The binder covers one face of archease, an archaeal protein. A helix with both acidic and hydrophobic side chains runs through the middle of this surface, with a stretch of strand and loop on either side.

The target sequence: MPLERGYRELEHTADAYIEAYGPTLEAAFEEAAKALFNVMIFIEKVEPKQEDKFTIEAEDKEALLMDWLSELLFRFMADGIAYRDFKIEKIEKTDEGYRLKAKAYGEPFILEKHGYKTEVKAVTYYRMEIIEGKDQCKVRFVLDL

The starting design, a 78-residue minibinder: GKELRKFFDYLERDNKKALRLGLITEREYRLVKRYIDHARAKGSALGAKFIYYQNFARAFPDHPAFKDLREFFEKHFA

Structure prediction before any mutation:
């Protein structure tokens, strides 16, 4: 049977502490991206009208998660793109670390359509965890609000 | 605007400074440079503020090497 996937806010104070999970590490990273946007906007209001592609490389899996989420936050801030869905093809070990290739689906951000719930200033390494279990992968991270 | 152009100039200068001082790796330098070039081309103040906060304010809080950038941000973009 397929394992459940999703995300939840473990705490939401001056920071947001999030756990995202799925049957694979790729799924957990996909859910982490959804959680990021759900903090900032009403993600369910975003339509998948455009596809953007990403290649992220980093020295270890924590840096990979940091750079994955930070790239998406940057695109929201710099380009005004709100994303709804994410597909990571593969997280690969490389000679210098790890690489992921991904697609993200969304549309230009529209305040009246998507809302603006909470400003996220940064993705952080604080309390970051990556847990790769037999039946489930989880990632935990803190967003600076 | 003139202030936004200056902000990008500070970001670019201080990204180079961070590399020169050994505070970031070449990979990190190239990533931040890509962000700066992209946000500058878009004329994005929000992009510039994100770059500042993520890569300078959080990474190197109160570091003397970035005092001018920090003061410029606080005066014009905080």
């Amino acid at each position: 049977m397929p394992l459940e996937r999703g995300y939840r806010e473990l705490e939401h104070t001056a920071d947001a502490y999030i756990e995202a999970y799925g049957p694979t590490l790729e799924a957990a990273f996909e859910e982490a991206a959804k959680a990021l946007f759900n903090v900032m906007i009403f993600i369910e209001k975003v339509e998948p009208k455009q596809e953007d592609k990403f290649t992220i490389e980093a020295e270890d899996k924590e840096a990979l998660l940091m750079d994955w989420l930070s790239e998406l936050l940057f695109r929201f801030m710099a380009d005004g793109i709100a994303y709804r869905d994410f597909k990571i093809e593969k997280i690969e070990k490389t000679d210098e670390g790890y690489r992921l290739k991904a697609k993200a689906y969304g549309e230009p951000f529209i305040l009246e359509k998507h809302g603006y719930k909470t400003e996220v200033k940064a993705v952080t390494y604080y309390r970051m965890e990556i847990i790769e279990g037999k039946d489930q992968c989880k990632v935990r991270f803190v967003l600076d609000l | 605007g003139k202030e936004l152009r200056k902000f990008f100039d500070y970001l670019e200068r201080d990204n180079k400074k961070a590399l020169r001082l050994g505070l970031i790796t070449e990979r990190e330098y190239r990533l931040v440079k890509r962000y700066i070039d992209h946000a500058r081309a878009k004329g994005s103040a929000l992009g510039a503020k994100f770059i500042y906060y993520q890569n300078f304010a959080r990474a190197f809080p109160d570091h003397p090497a970035f005092k001018d950038l920090r003061e410029f941000f606080e005066k014009h973009f905080a």

The binder's second helix sets Arg27, Arg34, Tyr35 and His38 against the target's acidic Glu59, Asp67, Glu71 and Asp79. Its third helix lies over the target's Phe74 and Met77 and, with the following loop, reaches Lys121, Ala122, Thr124 and Asp144. All structures and binding outcomes here are computed, and none has been measured. Each trial mutates the best design so far and is compared with it.

The first trial is Y35R. The binder's Tyr35 lies against the target's Glu71 and Phe74 and hydrogen-bonds to Glu71. The upshot is a variant predicted to bind better. Arg35 keeps the contact with Phe74, forms a salt bridge with Glu71, and both touches and hydrogen-bonds to Ser70. Arginine probably suits this spot because its long stem can cover the aromatic ring while its charged tip serves the polar neighbours. Y35R is carried forward.

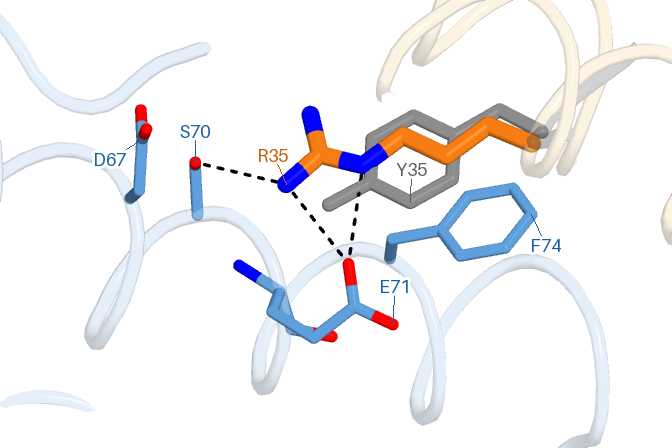
Y35R beside the target's Asp67, Ser70, Glu71 and Phe74, with the old side chain gray, the new one orange and target residues blue. In every panel, a dashed line is a polar contact in that particular model; some don't hold up in repeat predictions, and the text doesn't count them.

Trial 2 is F50W, at a phenylalanine that rests on the target's Ser70, Leu73, Phe74 and Met77. The computed verdict is a greatly impaired binder. Trp50 keeps those partners and adds a hydrogen bond to the backbone of the target's Lys121, but the binder's Arg35 loses Ser70 and its Leu46 loses Met77. The larger ring seems to fit only by displacing its neighbours.

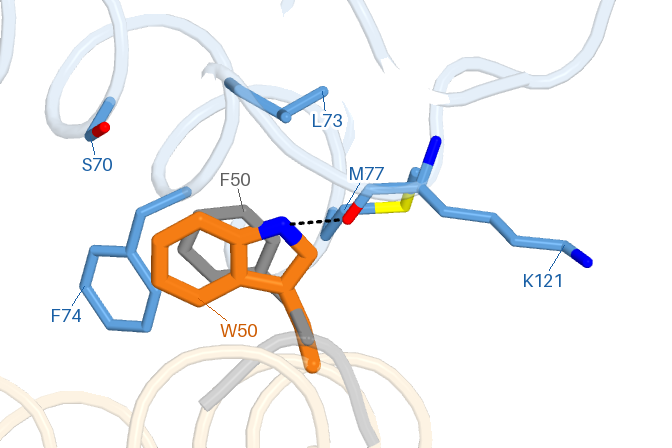
F50W with the target's Ser70, Leu73, Phe74, Met77 and Lys121.

Trial 3 makes Q54T. The binder's Gln54 touches the target's Ser70 and Ala122 and hydrogen-bonds to the backbone of Val123. The predicted effect on binding is detrimental. Thr54 only grazes Lys121 and Ala122, and the binder's Arg35 also lets go of Ser70. Threonine is probably too short to reach the strand backbone as glutamine does.

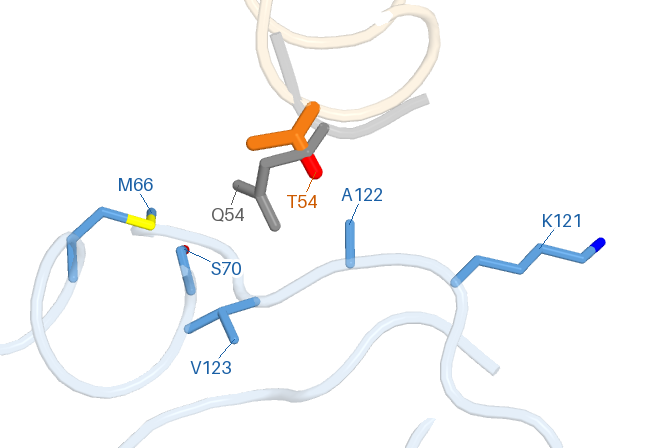
Q54T with the target's Met66, Ser70, Lys121, Ala122 and Val123.

In trial 4, R35K replaces the arginine that engages the target's Ser70, Glu71 and Phe74. The mutation is expected to impair binding. Lys35 retains only Phe74, and the binder's Phe50 and Gln54 both come away from Ser70. Positive charge alone appears insufficient, perhaps because lysine's small tip cannot span serine and glutamate as arginine's broad guanidinium group does.

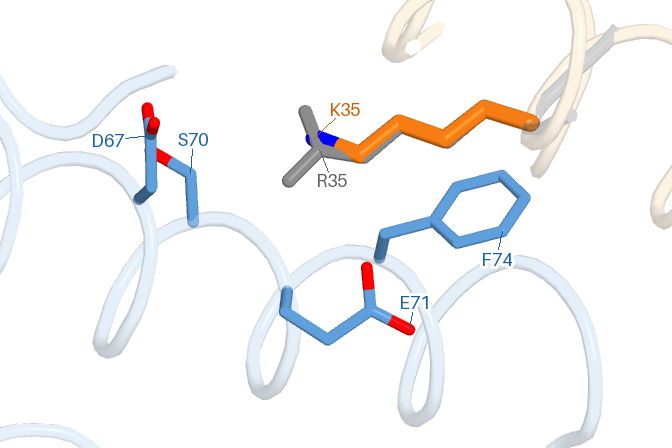
R35K with the target's Asp67, Ser70, Glu71 and Phe74.

Trial 5 combines A39I and L46F. The binder's Ala39 sits against the target's Phe74, and its Leu46 against Met77. For this variant, predicted binding deteriorates. Both larger side chains keep the same partners and find no new ones, while the binder's Arg27 loses its side-by-side contact with the target's Glu57. The extra bulk may strain the fit, though neither mutation can be singled out.

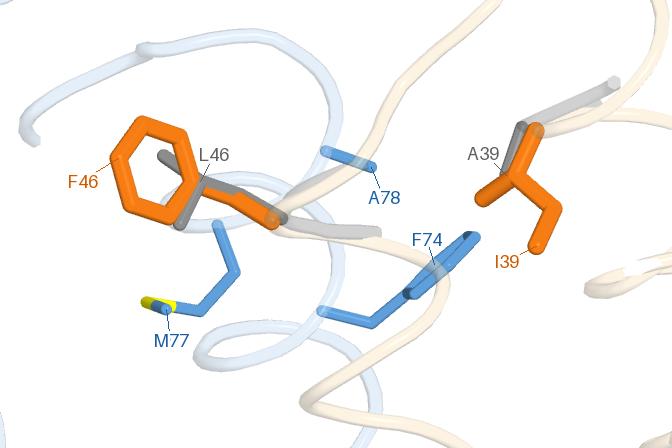
A39I and L46F with the target's Phe74, Met77 and Ala78.

Trial 6 is R34H, at an arginine that forms a salt bridge with the target's Glu71. Here the variant comes out as a worse binder in the prediction. His34 makes no lasting contact with the target. Histidine is shorter and mostly uncharged at neutral pH, so the lost ion pair is the likely cost.

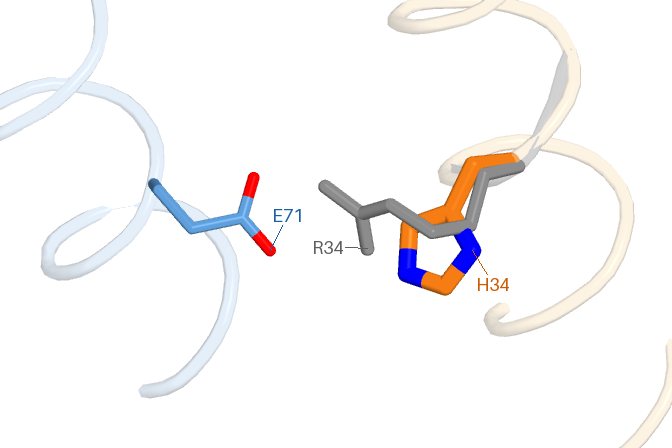
R34H with the target's Glu71.

Trial 7 makes R35Q, again replacing the binder's link to the target's Ser70, Glu71 and Phe74. The modelled verdict is a much weaker binder. Gln35 touches Phe74 and hydrogen-bonds to Glu71, but has no salt bridge and misses Ser70. The binder's Gln54 also slips off Ser70 and Ala122. Tyrosine, lysine and glutamine all fall short of arginine here, which suggests that its charge and shape count together.

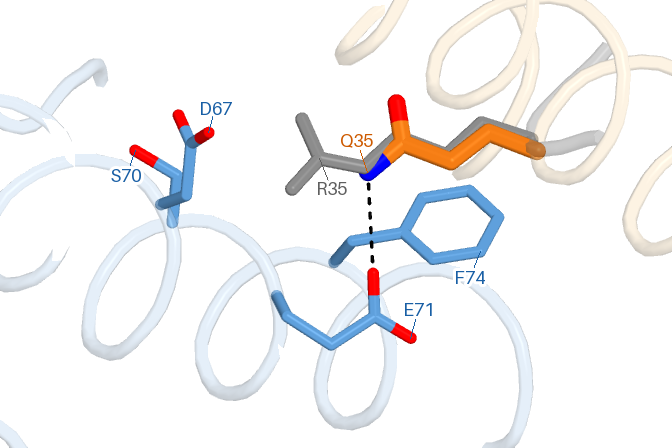
R35Q with the target's Asp67, Ser70, Glu71 and Phe74.

Trial 8 pairs R35K with Q54N. The old residues share the target's Ser70, with Arg35 also holding Glu71 and Phe74, and Gln54 holding Ala122 and the Val123 backbone. The computed effect on binding is unfavorable. Lys35 again keeps only Phe74, while the shorter Asn54 touches Ala122 and bonds to the backbone of Lys121 instead. R35K alone already lowers predicted binding, so the part played by Q54N is unclear.

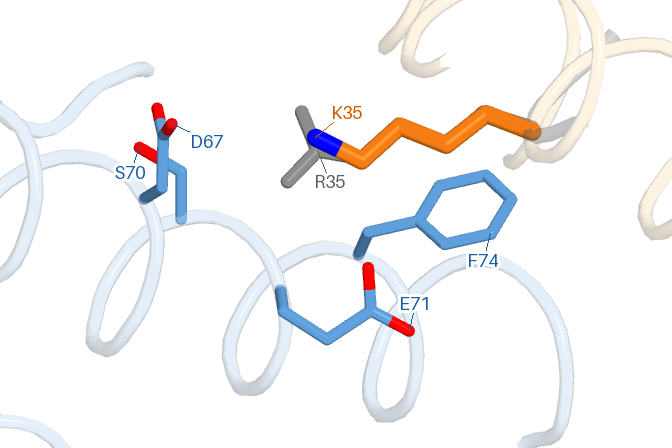
R35K with the target's Asp67, Ser70, Glu71 and Phe74.

Trial 9 brings A39L and Q54L. The binder's Ala39 touches the target's Phe74, and its Gln54 lies between Ser70, Ala122 and the Val123 backbone. The pair is predicted to impair binding severely. The variant has no reliable placement on the target, so its contacts cannot be read. Leucine may be too large at 39, and its side chain cannot hydrogen-bond at 54; either or both could be responsible.

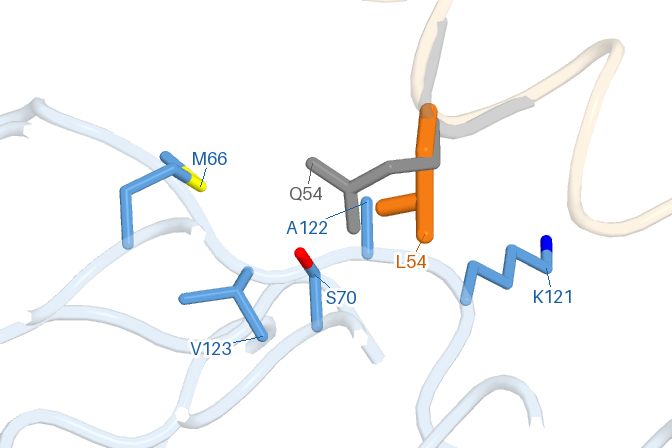
Q54L, with the variant laid onto the earlier design's pose, beside the target's Met66, Ser70, Lys121, Ala122 and Val123.

Trial 10 is R58Q, in the binder loop where Arg58 touches the target's Thr124 and forms a salt bridge with Asp144. For this variant, predicted binding improves. Gln58 gives up the salt bridge and lies against both Ala122 and Thr124. An exposed ion pair can be worth little once the cost of shedding water is paid, and the smaller, neutral side chain may settle more easily on the strand. R58Q joins Y35R in the best design so far.

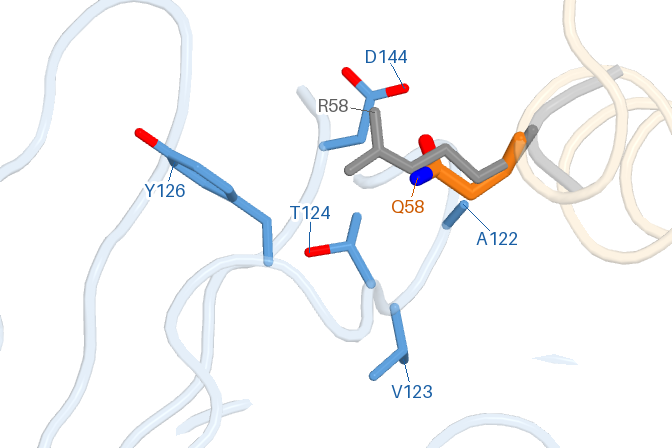
R58Q with the target's Ala122, Val123, Thr124, Tyr126 and Asp144.

Trial 11 makes I51Y, at an isoleucine that leans on the target's Phe74. The result is a variant modelled to bind far worse. Tyr51 still touches Phe74, and the binder's Arg35 gains contacts with Glu71 and the Asp67 backbone. However, the binder's Leu46 loses Met77 and its Tyr53 loses Lys121. The long ring probably pries the third helix out of its seat.

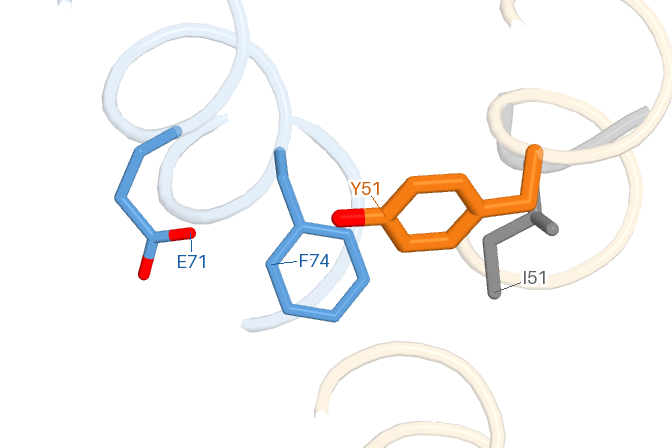
I51Y with the target's Glu71 and Phe74.

Trial 12 is L46N, where the binder's leucine touches the target's Met77. The predicted verdict is an equivalent binder. Asn46 also touches Met77, and the binder's Ser44 picks up a hydrogen bond to the backbone of the target's Ala78. This position seems not to depend on a hydrophobic side chain. With no clear gain, Leu46 stays.

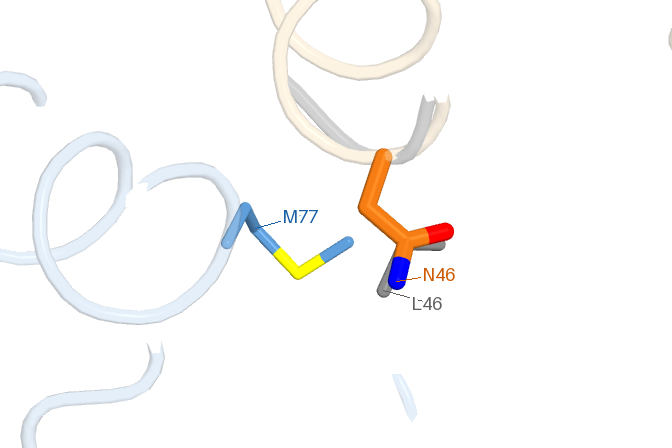
L46N with the target's Met77.

In trial 13, A39Y replaces the small side chain facing the target's Phe74. The computed effect on binding is strongly detrimental. The prediction no longer settles on a trustworthy complex. Because this mutation stands alone, it points to position 39 itself, where there is probably too little room for a ring. Crowding would also fit the earlier variants carrying isoleucine or leucine here.

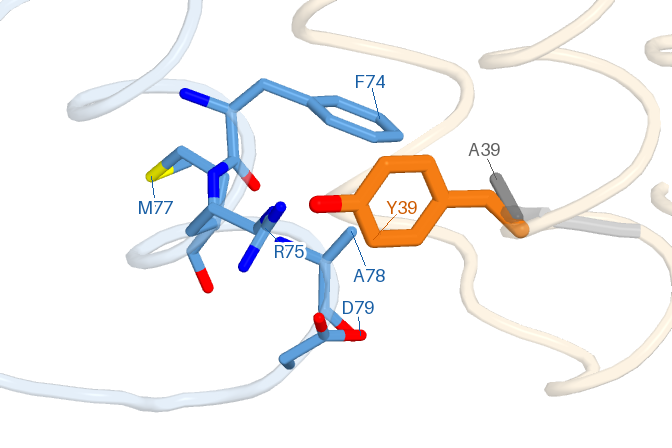
A39Y, with the variant laid onto the earlier design's pose, beside the target's Phe74, Arg75, Met77, Ala78 and Asp79.

Trial 14 combines E28R and A59P. Neither Glu28, in the binder's second helix, nor its loop residue Ala59 has a stable contact with the target. Together the mutations are expected to improve binding. Arg28 forms a salt bridge with the target's Asp67, while Pro59 remains off the interface. Reversing a negative charge near an acidic patch is a plausible cause, but proline may also help by stiffening the loop, and the trial does not separate them. Both are carried forward.

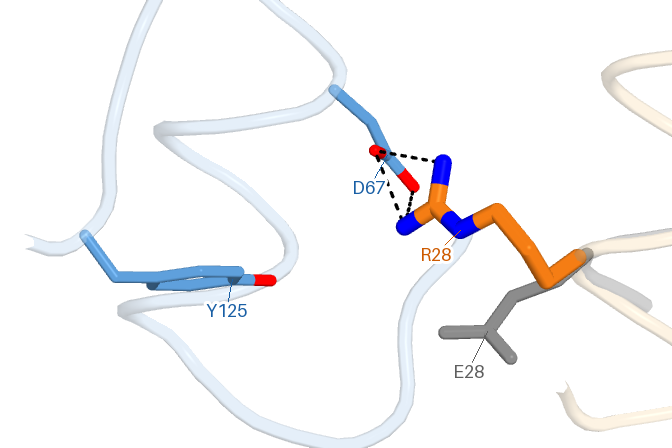
E28R with the target's Asp67 and Tyr125.

Trial 15 makes L46Q, at the leucine beside the target's Met77. For this variant, predicted binding is essentially unchanged. Gln46 keeps the contact with Met77. As with asparagine, a polar side chain serves about as well, perhaps because the site is partly open to water. The mutation is not kept.

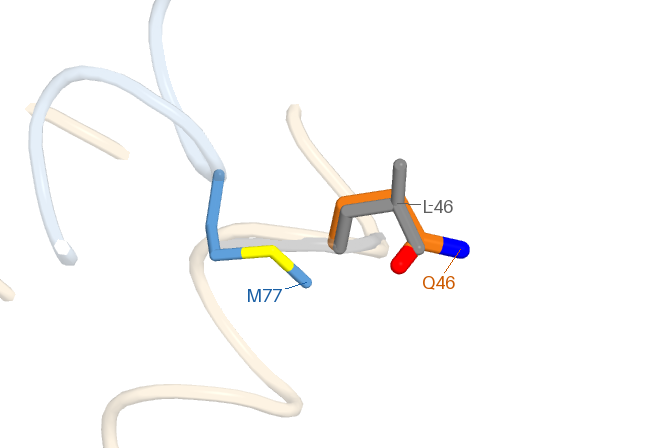
L46Q with the target's Met77.

Trial 16 is F50D, replacing the ring that covers the target's Ser70, Leu73, Phe74 and Met77. The variant turns out to bind about the same in the model. Asp50 touches only Phe74 and Met77, and the binder's Ser44 gains a hydrogen bond to the target's Ala78 backbone. The contacts do not readily explain why a charge is tolerated on this hydrophobic patch. Beside the tryptophan result, it suggests that excess bulk costs more here than lost packing. Phe50 stays.

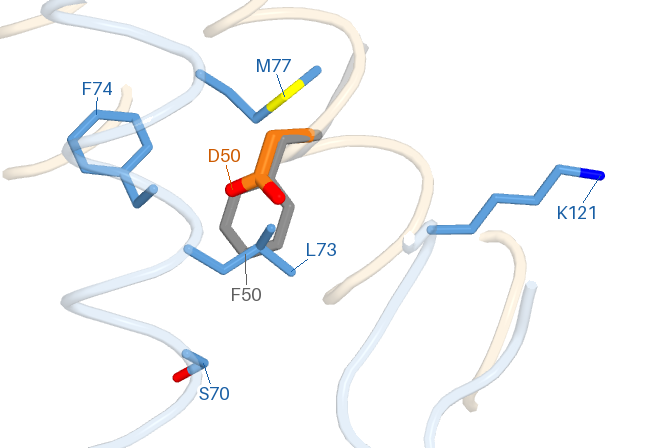
F50D with the target's Ser70, Leu73, Phe74, Met77 and Lys121.

Trial 17 pairs A39G with F50N. Both old residues touch the target's Phe74, and Phe50 also reaches Ser70, Leu73 and Met77. The computed verdict is a comparable binder. Gly39 scarcely meets Phe74, Asn50 keeps Phe74 and Met77, and the hydrogen bond from the binder's Ser44 to the target's Ala78 reappears. Both positions seem to accept smaller residues, although opposing effects could be cancelling. Neither mutation is kept.

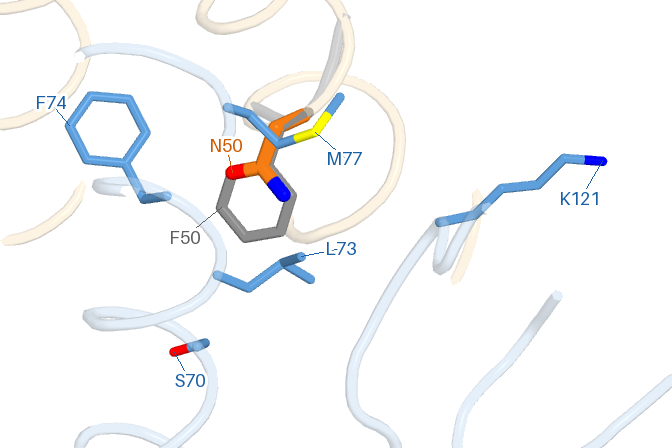
F50N with the target's Ser70, Leu73, Phe74, Met77 and Lys121.

Trial 18 is R27I. The binder's Arg27 forms salt bridges with the target's Glu59 and Asp67, touches Ala58 and hydrogen-bonds to the Glu57 backbone. The predicted effect on binding is neutral. Ile27 lies against Ala58 and Glu59, while the binder's Thr25 now hydrogen-bonds to Glu59 and its Arg28 to the target's Tyr125. These contacts may offset the losses, especially with Arg28 already paired to Asp67. Arg27 is retained.

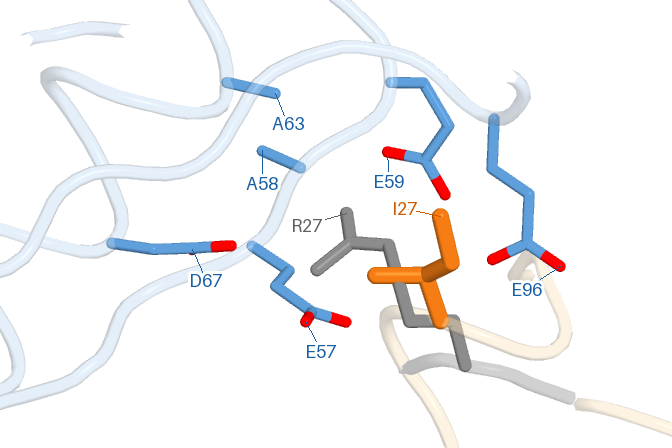
R27I with the target's Glu57, Ala58, Glu59, Ala63, Asp67 and Glu96.

The best design overall comes from trial 14 and carries E28R, Y35R, R58Q and A59P. It is predicted to bind far better than the starting design, with a confidently modelled interface.

Its sequence: GKELRKFFDYLERDNKKALRLGLITERRYRLVKRRIDHARAKGSALGAKFIYYQNFAQPFPDHPAFKDLREFFEKHFA

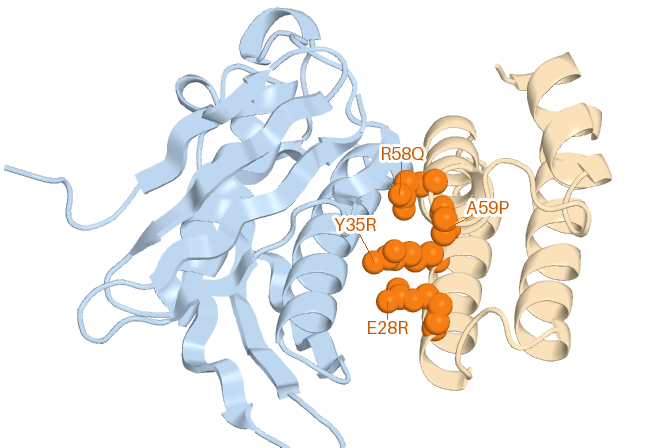
The final complex, with the target pale blue, the binder pale orange and the side chains that differ from the start as orange spheres.

The predictions favor a binder that meets the acidic side of the target's helix with arginines. The clearest preference is at binder position 35, where arginine joins Ser70, Glu71 and Phe74, and neither lysine, glutamine nor tyrosine matches it. Arginine at 34 adds a useful salt bridge to Glu71. Arginine at 28 reaches Asp67, though it is tested only together with Pro59, and with both present Arg27 is replaceable. The binder's His38 and Lys42 engage the target's Asp79 but are untested.

Along the target's strand, the predictions favor glutamine at binder position 54, long enough to bond to the Val123 backbone, and glutamine over arginine at 58, against Ala122 and Thr124. Around the target's Phe74 and Met77, they favor restraint in size: a small residue at 39, isoleucine over tyrosine at 51, and nothing larger than phenylalanine at 50. Positions 46 and 50 tolerate the polar residues tried, without gaining from them. The main things to avoid are added bulk around Phe74 and the loss of arginine at 34 or 35.